# Fitting a minibinder to a MacB-like periplasmic domain

This site on a MacB-like periplasmic core domain-containing protein, from candidate-phyla bacteria, poses a mixed chemical problem. Exposed leucine and aromatic side chains sit among acids, histidines and an arginine, so a binder must cover greasy surface without stranding nearby charges.

Target sequence: MITRISDVSYNTVGFIHDKVIEDASTSQIGFIEGDAVLDLHKNTIGYILFGRIEDMHHDALAYIEGDILYDATHTVIAYLYSERIEDAFHNTVGYVHNQADKSMIAALIIFGFISLI

Starting 94-residue minibinder: MRKIVLKTDGKYGKNIEKEMKEFFAKFGVEAEIEDVGEFDYENMKEIAKEFLNEEELEELMKALEEKKKRKGSLSSEDILVLYARALKRKLEQQ

Predicted starting complex, target first:
Amino acid sequence: MITRISDVSYNTVGFIHDKVIEDASTSQIGFIEGDAVLDLHKNTIGYILFGRIEDMHHDALAYIEGDILYDATHTVIAYLYSERIEDAFHNTVGYVHNQADKSMIAALIIFGFISLI
Amino acid sequence: MRKIVLKTDGKYGKNIEKEMKEFFAKFGVEAEIEDVGEFDYENMKEIAKEFLNEEELEELMKALEEKKKRKGSLSSEDILVLYARALKRKLEQQ
Repeated sequence: MITRISDVSYNTVGFIHDKVIEDASTSQIGFIEGDAVLDLHKNTIGYILFGRIEDMHHDALAYIEGDILYDATHTVIAYLYSERIEDAFHNTVGYVHNQADKSMIAALIIFGFISLI
Repeated sequence: MRKIVLKTDGKYGKNIEKEMKEFFAKFGVEAEIEDVGEFDYENMKEIAKEFLNEEELEELMKALEEKKKRKGSLSSEDILVLYARALKRKLEQQ
């Protein structure tokens, strides 16, 4: 399954291709292996586990609760709907074209694979 | 068939509870998290023994201690997630 992510003008900012994260030019920029999030060099940069996004030390970086993405201090970062991404102020900043796991979208935001927020 | 009850102080994100229940259900384990006002370490250890051998349990205890030393203390969420991660890894190997 391939999920395209765009900004509000429908310019592609990235793709999720199964367990592969790609930039707008379809170059591989990251990977998911089990719970681990990897950079383009296959170095582990963090984890996704039970609605938590974690750093290398398994400390929380962010939480997904319902449609809301929080940072580690419970400050709202984004709202993640099935087809739409909003910033903390409810401004639409992008779209998700095809279905994607909210944890995957959150990881793309937190680890900087996409720059919508 | 198999039922486990995790006795905690209730101080963890609700999405974590939902995700854990959904995960364990895939492996025929009915997991419930019960707020009993404090984190019940003996309850969690007994549950871990149902899934982990002594070596794996020792590795989990070591991971808990190492995180405690780095952070100075452990939150109930830290403990719950570390236990659940060990159980998840074990169940996925089966």

All structures here are computed, and every effect on binding reflects a prediction model's judgment of the interface rather than a measurement. Each mutant is built on the current lead, initially the starting design.

## Helix 1 and the target's Phe50 region

The first mutant has glutamine in place of Asn15 and valine in place of Phe23, both on helix 1. Asn15 hydrogen-bonds to the target's Ile64 backbone and touches its Glu65, while Phe23 rests against target Phe50. The pair is predicted to weaken binding greatly. No reliable pose emerges, so contacts cannot say why.

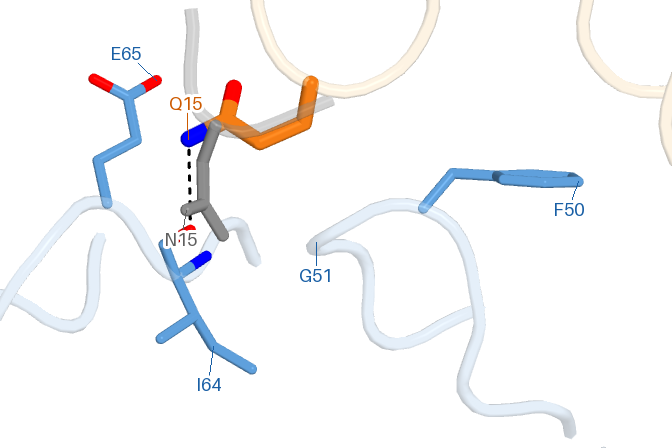
Glutamine in place of Asn15 (old side chain gray, new orange), with target Phe50, Gly51, Ile64 and Glu65 in blue. In every panel, a dashed line is a polar contact in that particular model; a bond that most other predictions lack is treated as absent in the text.

Starting from those same contacts, another mutant puts histidine in place of Asn15 and glutamate in place of Phe23. It is expected to be a stronger binder and becomes the current lead. His15 lies against target Tyr63 and Glu65, and Glu23 still meets target Phe50. The added ring contact may offset the lost hydrogen bond, though either mutation could be responsible.

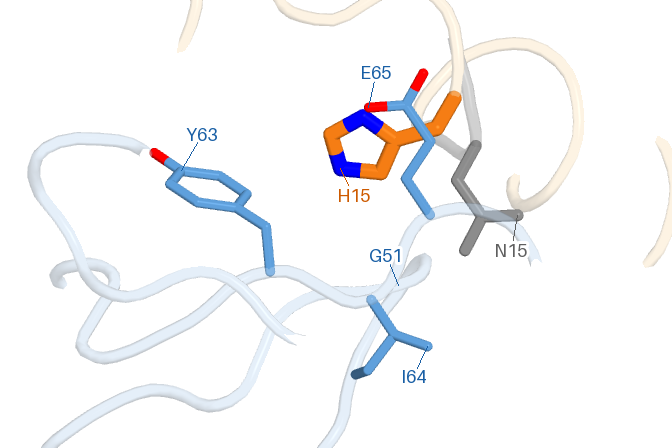
Histidine in place of Asn15, with target Gly51, Tyr63, Ile64 and Glu65.

Next come arginine in place of Glu19, which touches target Phe50 and Gly51, and arginine in place of Lys88, a helix 4 residue that contacts target Phe50 and forms a salt bridge with target Asp35. This is predicted to be very damaging. Both arginines keep those contacts, but the binder shifts, perhaps to accommodate the extra bulk and positive charge.

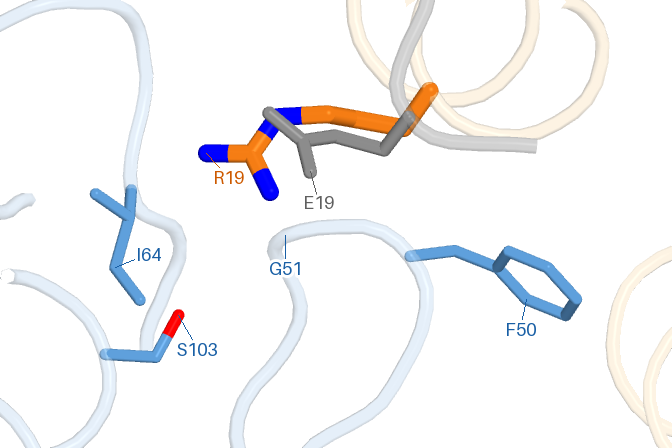
Arginine in place of Glu19, with target Phe50, Gly51, Ile64 and Ser103.

Isoleucine in place of His15 and leucine in place of Met20 alter contacts with target Tyr63 and Glu65, and with target Phe50, respectively. The combination is expected to hurt. Ile15 keeps both partners, while Leu20 only grazes Phe50, suggesting that branched leucine lacks methionine's reach.

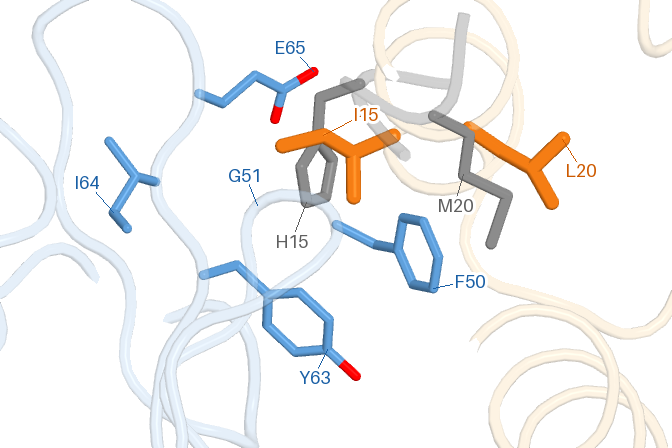
Isoleucine in place of His15 and leucine in place of Met20, with target Phe50, Gly51, Tyr63, Ile64 and Glu65.

## Helices 4 and 1 across the target's strands

On helix 4, methionine goes in place of Val81, which touches target Arg52, and tyrosine in place of Lys88, the partner of target Asp35 and Phe50. This is predicted to strengthen binding, and both mutations join the current lead. Met81 spans target Phe50 and Arg52, and Tyr88 covers target Leu49 and Phe50. Binder Arg85 and Arg89 take over pairing with Asp35, and binder Asp78 pairs with Arg52. The likely benefit is more hydrophobic coverage with the charges still satisfied.

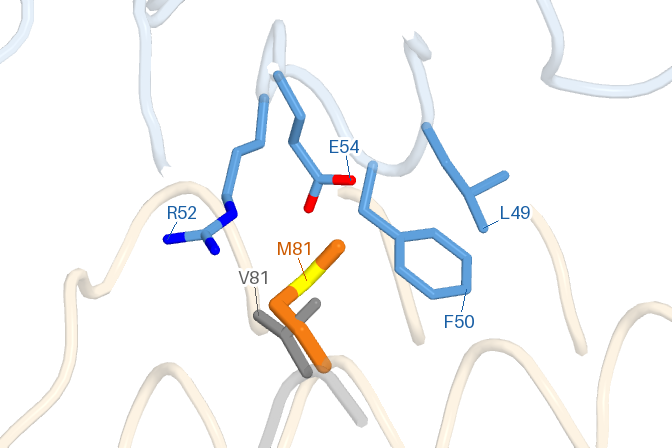
Methionine in place of Val81, with target Leu49, Phe50, Arg52 and Glu54.

Lysine in place of His15 and leucine in place of Tyr88 replace the rings that meet target Tyr63 and Glu65, and target Leu49 and Phe50. The mutant is expected to be a weaker binder. Lys15 retains only Glu65 and Leu88 only Phe50, so the rings probably cover this surface better.

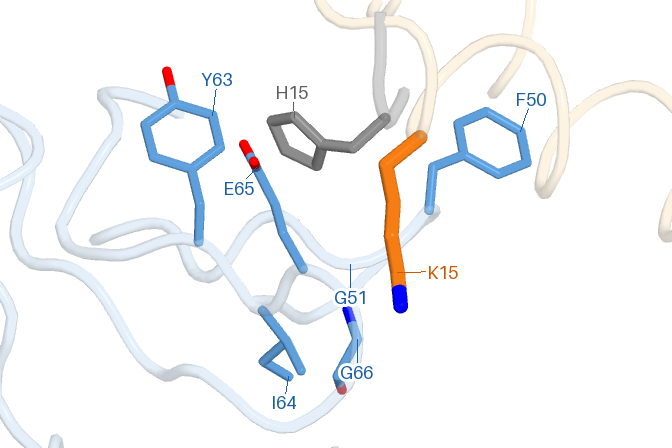
Lysine in place of His15, with target Phe50, Gly51, Tyr63, Ile64, Glu65 and Gly66.

Another mutant carries arginine in place of Glu77 and methionine in place of Arg85. Glu77 forms a salt bridge with target Arg52 and a hydrogen bond with target Tyr63. Arg85 pairs with the target's Asp35 and Glu54, hydrogen-bonds to its His58 and touches its Leu49. The change is predicted to be severely harmful. The model finds no convincing pose, plausibly because salt bridges vanish and a positive charge would face Arg52.

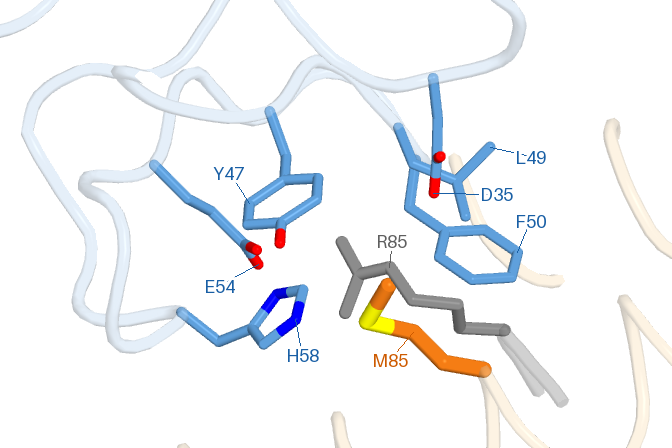
Methionine in place of Arg85, with target Asp35, Tyr47, Leu49, Phe50, Glu54 and His58.

Now take asparagine in place of Glu19, which leans on target Phe50, with glutamine in place of Glu77, the partner of target Arg52 and Tyr63. This is predicted to weaken binding. Asn19 adds hydrogen bonds to the target backbone at Phe50 and Ile64. Gln77 hydrogen-bonds to both old partners but loses the salt bridge, which may be the cost.

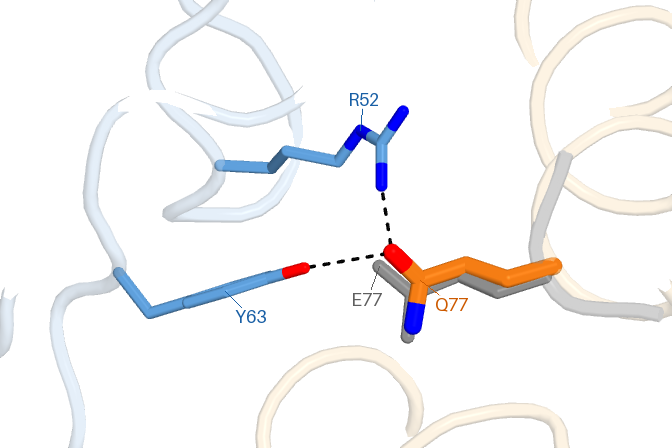
Glutamine in place of Glu77, with target Arg52 and Tyr63.

On helix 1, threonine in place of Ile16 accompanies arginine in place of Glu23. Ile16 only brushes the target's Phe50, Arg52 and Tyr63, while Glu23 sits against its Phe50. The pair is expected to hurt badly. Arg23 keeps that contact, Thr16 skims only Phe50, and binder His15 loses target Tyr63. The polar threonine or the reversed charge may disturb how the helix sits.

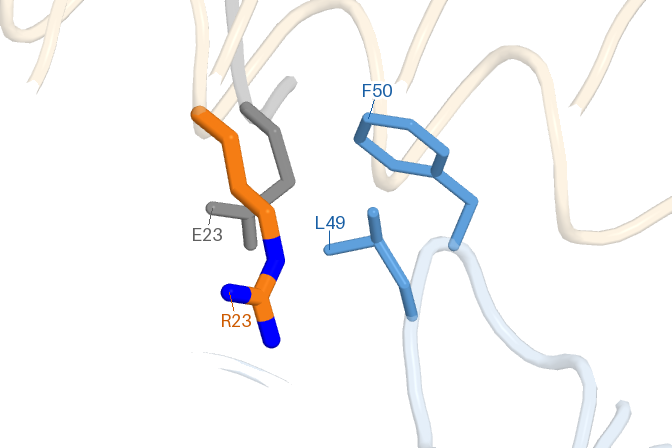
Arginine in place of Glu23, with target Leu49 and Phe50.

Asparagine in place of Glu19, beside target Phe50, then appears alone. It is predicted to be harmless but no real improvement, so the current lead stands. Asn19 keeps the contact and hydrogen-bonds to Phe50's backbone. This points to Gln77 as the liability in the earlier pair.

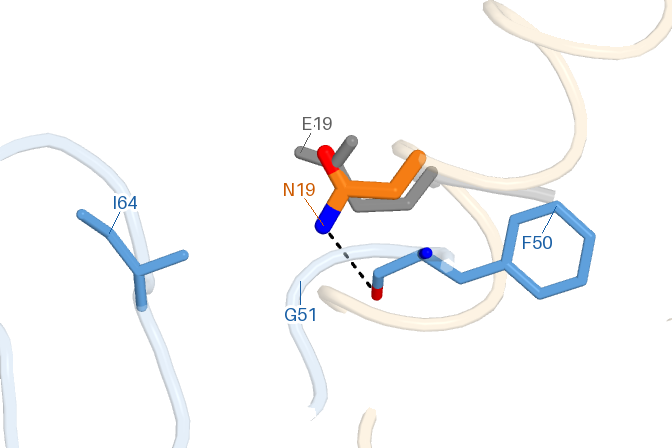
Asparagine in place of Glu19, with target Phe50, Gly51 and Ile64.

## Around the target's Arg52 and histidine loop

Valine in place of Ile16, at the fringe of target Phe50, Arg52 and Tyr63, comes with leucine in place of Arg70. From helix 3, Arg70 hydrogen-bonds to the target's His57 backbone and pairs with its Asp59. The mutant is expected to be a much weaker binder. Val16 settles against Tyr63, but Leu70 hardly reaches His57 and can make neither polar link, a likely cause.

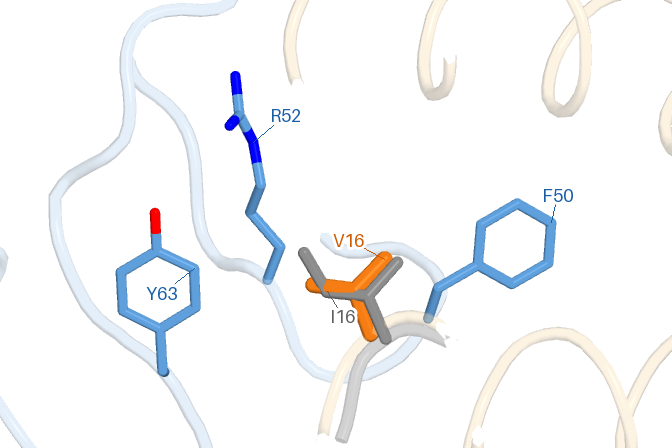
Valine in place of Ile16, with target Phe50, Arg52 and Tyr63.

Lysine in place of Met20 and glutamate in place of Asp78 change a contact with target Phe50 and a salt bridge to target Arg52. The result is predicted to be highly damaging. Both interactions persist, but binder His15 leaves target Tyr63 and binder Glu77 no longer lies snugly against Arg52. A charge beside Phe50 or the longer acid may unsettle these neighbors.

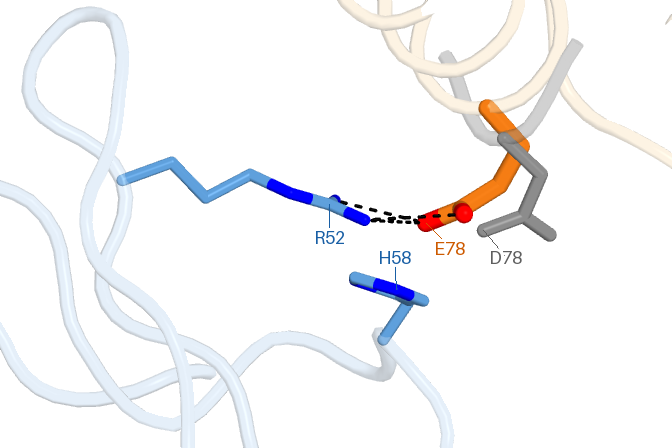
Glutamate in place of Asp78, with target Arg52 and His58.

Proline in place of Glu77 and leucine in place of Tyr88 affect contacts with target Arg52 and Tyr63, and with target Leu49 and Phe50. They are predicted to weaken binding sharply. Pro77 scarcely meets either partner and Leu88 misses Leu49, so helix 4 probably loses grip at both spots.

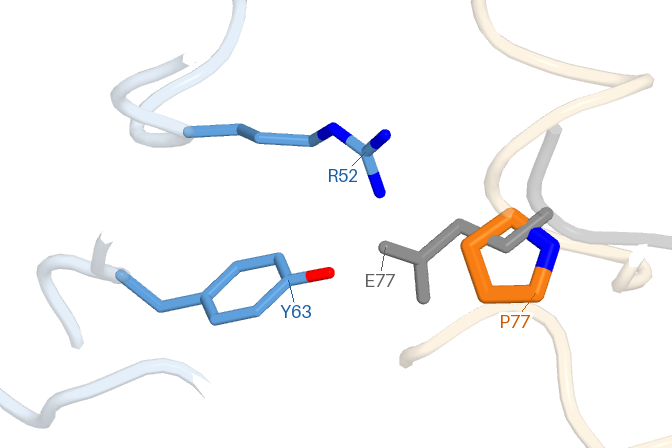
Proline in place of Glu77, with target Arg52 and Tyr63.

Valine in place of Ile16 returns, now with serine in place of Tyr88. Ile16 makes only glancing contacts, whereas Tyr88 covers target Leu49 and Phe50. This is expected to hurt greatly. There is no dependable pose to inspect, but serine is presumably too small and polar for that patch.

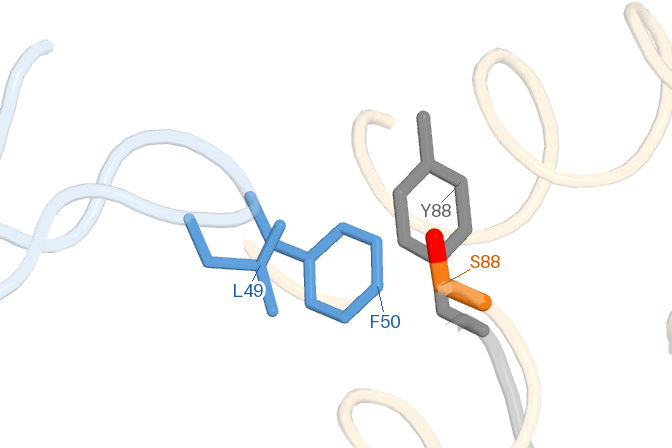
Serine in place of Tyr88, with target Leu49 and Phe50.

Phenylalanine in place of His15, which touches target Tyr63 and Glu65, is combined with asparagine in place of Asp78, which pairs with target Arg52 but lies near the target's acidic Asp59. This is predicted to be harmful. Phe15 keeps Tyr63 and trades Glu65 for target His74, while Asn78 only hydrogen-bonds to Arg52. The lost attraction may outweigh any relief from repulsion.

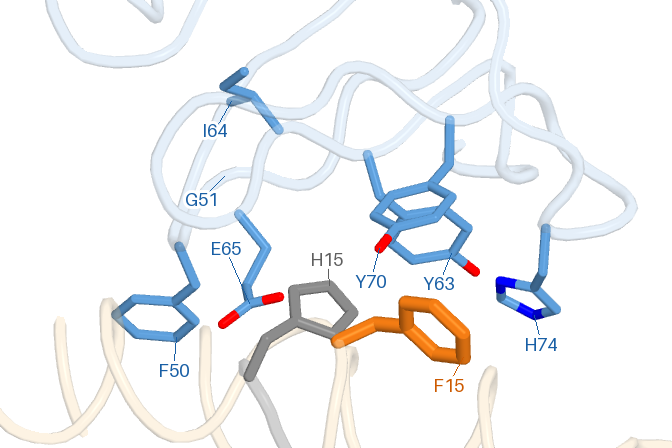
Phenylalanine in place of His15, with target residues including Tyr63, Glu65 and His74.

Phenylalanine in place of Leu82 changes a helix 4 position with no consistent target contact. It is predicted to be advantageous and enters the current lead. Phe82 rests against target His58, and binder Met81 extends to target Leu49. Target Asp59 loses its salt bridge with binder Lys71, but also its closeness to binder Asp78. The larger ring likely bridges a gap that leucine cannot.

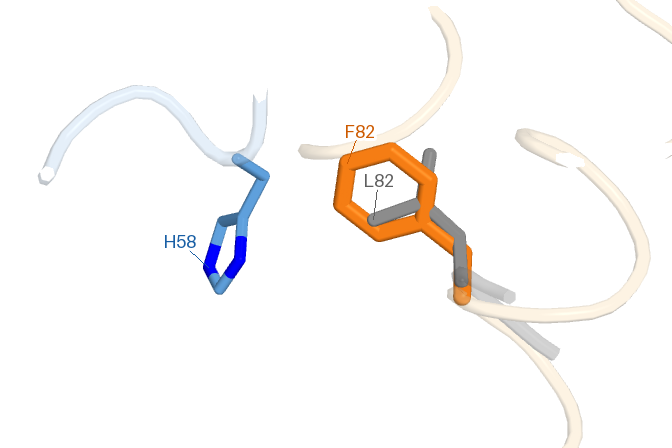
Phenylalanine in place of Leu82, with target His58.

## The whole interface

The best design carries His15, Glu23, Met81, Phe82 and Tyr88. Its interface is confidently modelled, and it is expected to be a much stronger binder than the start.

Final sequence: MRKIVLKTDGKYGKHIEKEMKEEFAKFGVEAEIEDVGEFDYENMKEIAKEFLNEEELEELMKALEEKKKRKGSLSSEDILMFYARALYRKLEQQ

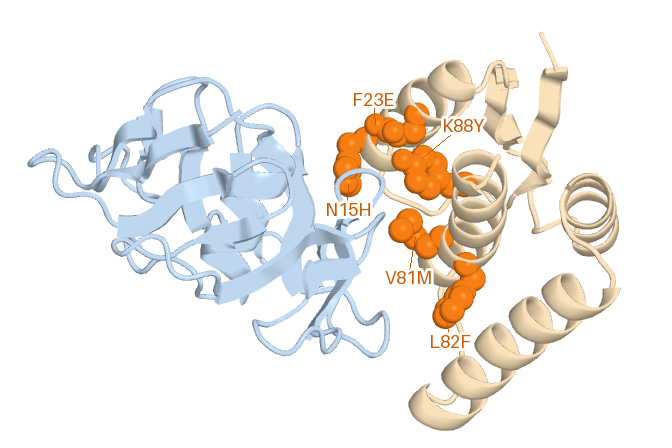
The final complex, with the target pale blue, the binder pale orange and side chains that differ from the start as orange spheres.

The predictions favor broad coverage of the target's Leu49 and Phe50 by long or aromatic side chains, here binder Met20, Met81 and Tyr88. They also favor histidine at binder position 15, against target Tyr63 and Glu65, and an aromatic ring at 82, against target His58. Of the retained mutations, only Phe82 is tested alone.

Around that patch, they favor complementary charges: binder Glu77 and Asp78 for target Arg52, binder Arg70 for target Asp59, and binder Arg85 and Arg89 for target Asp35. Binder position 19 tolerates asparagine. Mostly on the evidence of paired mutations, the predictions argue against neutralizing or reversing those salt bridges, lengthening Asp78, shrinking Ile16 or Tyr88, and putting a branched or charged residue in place of Met20.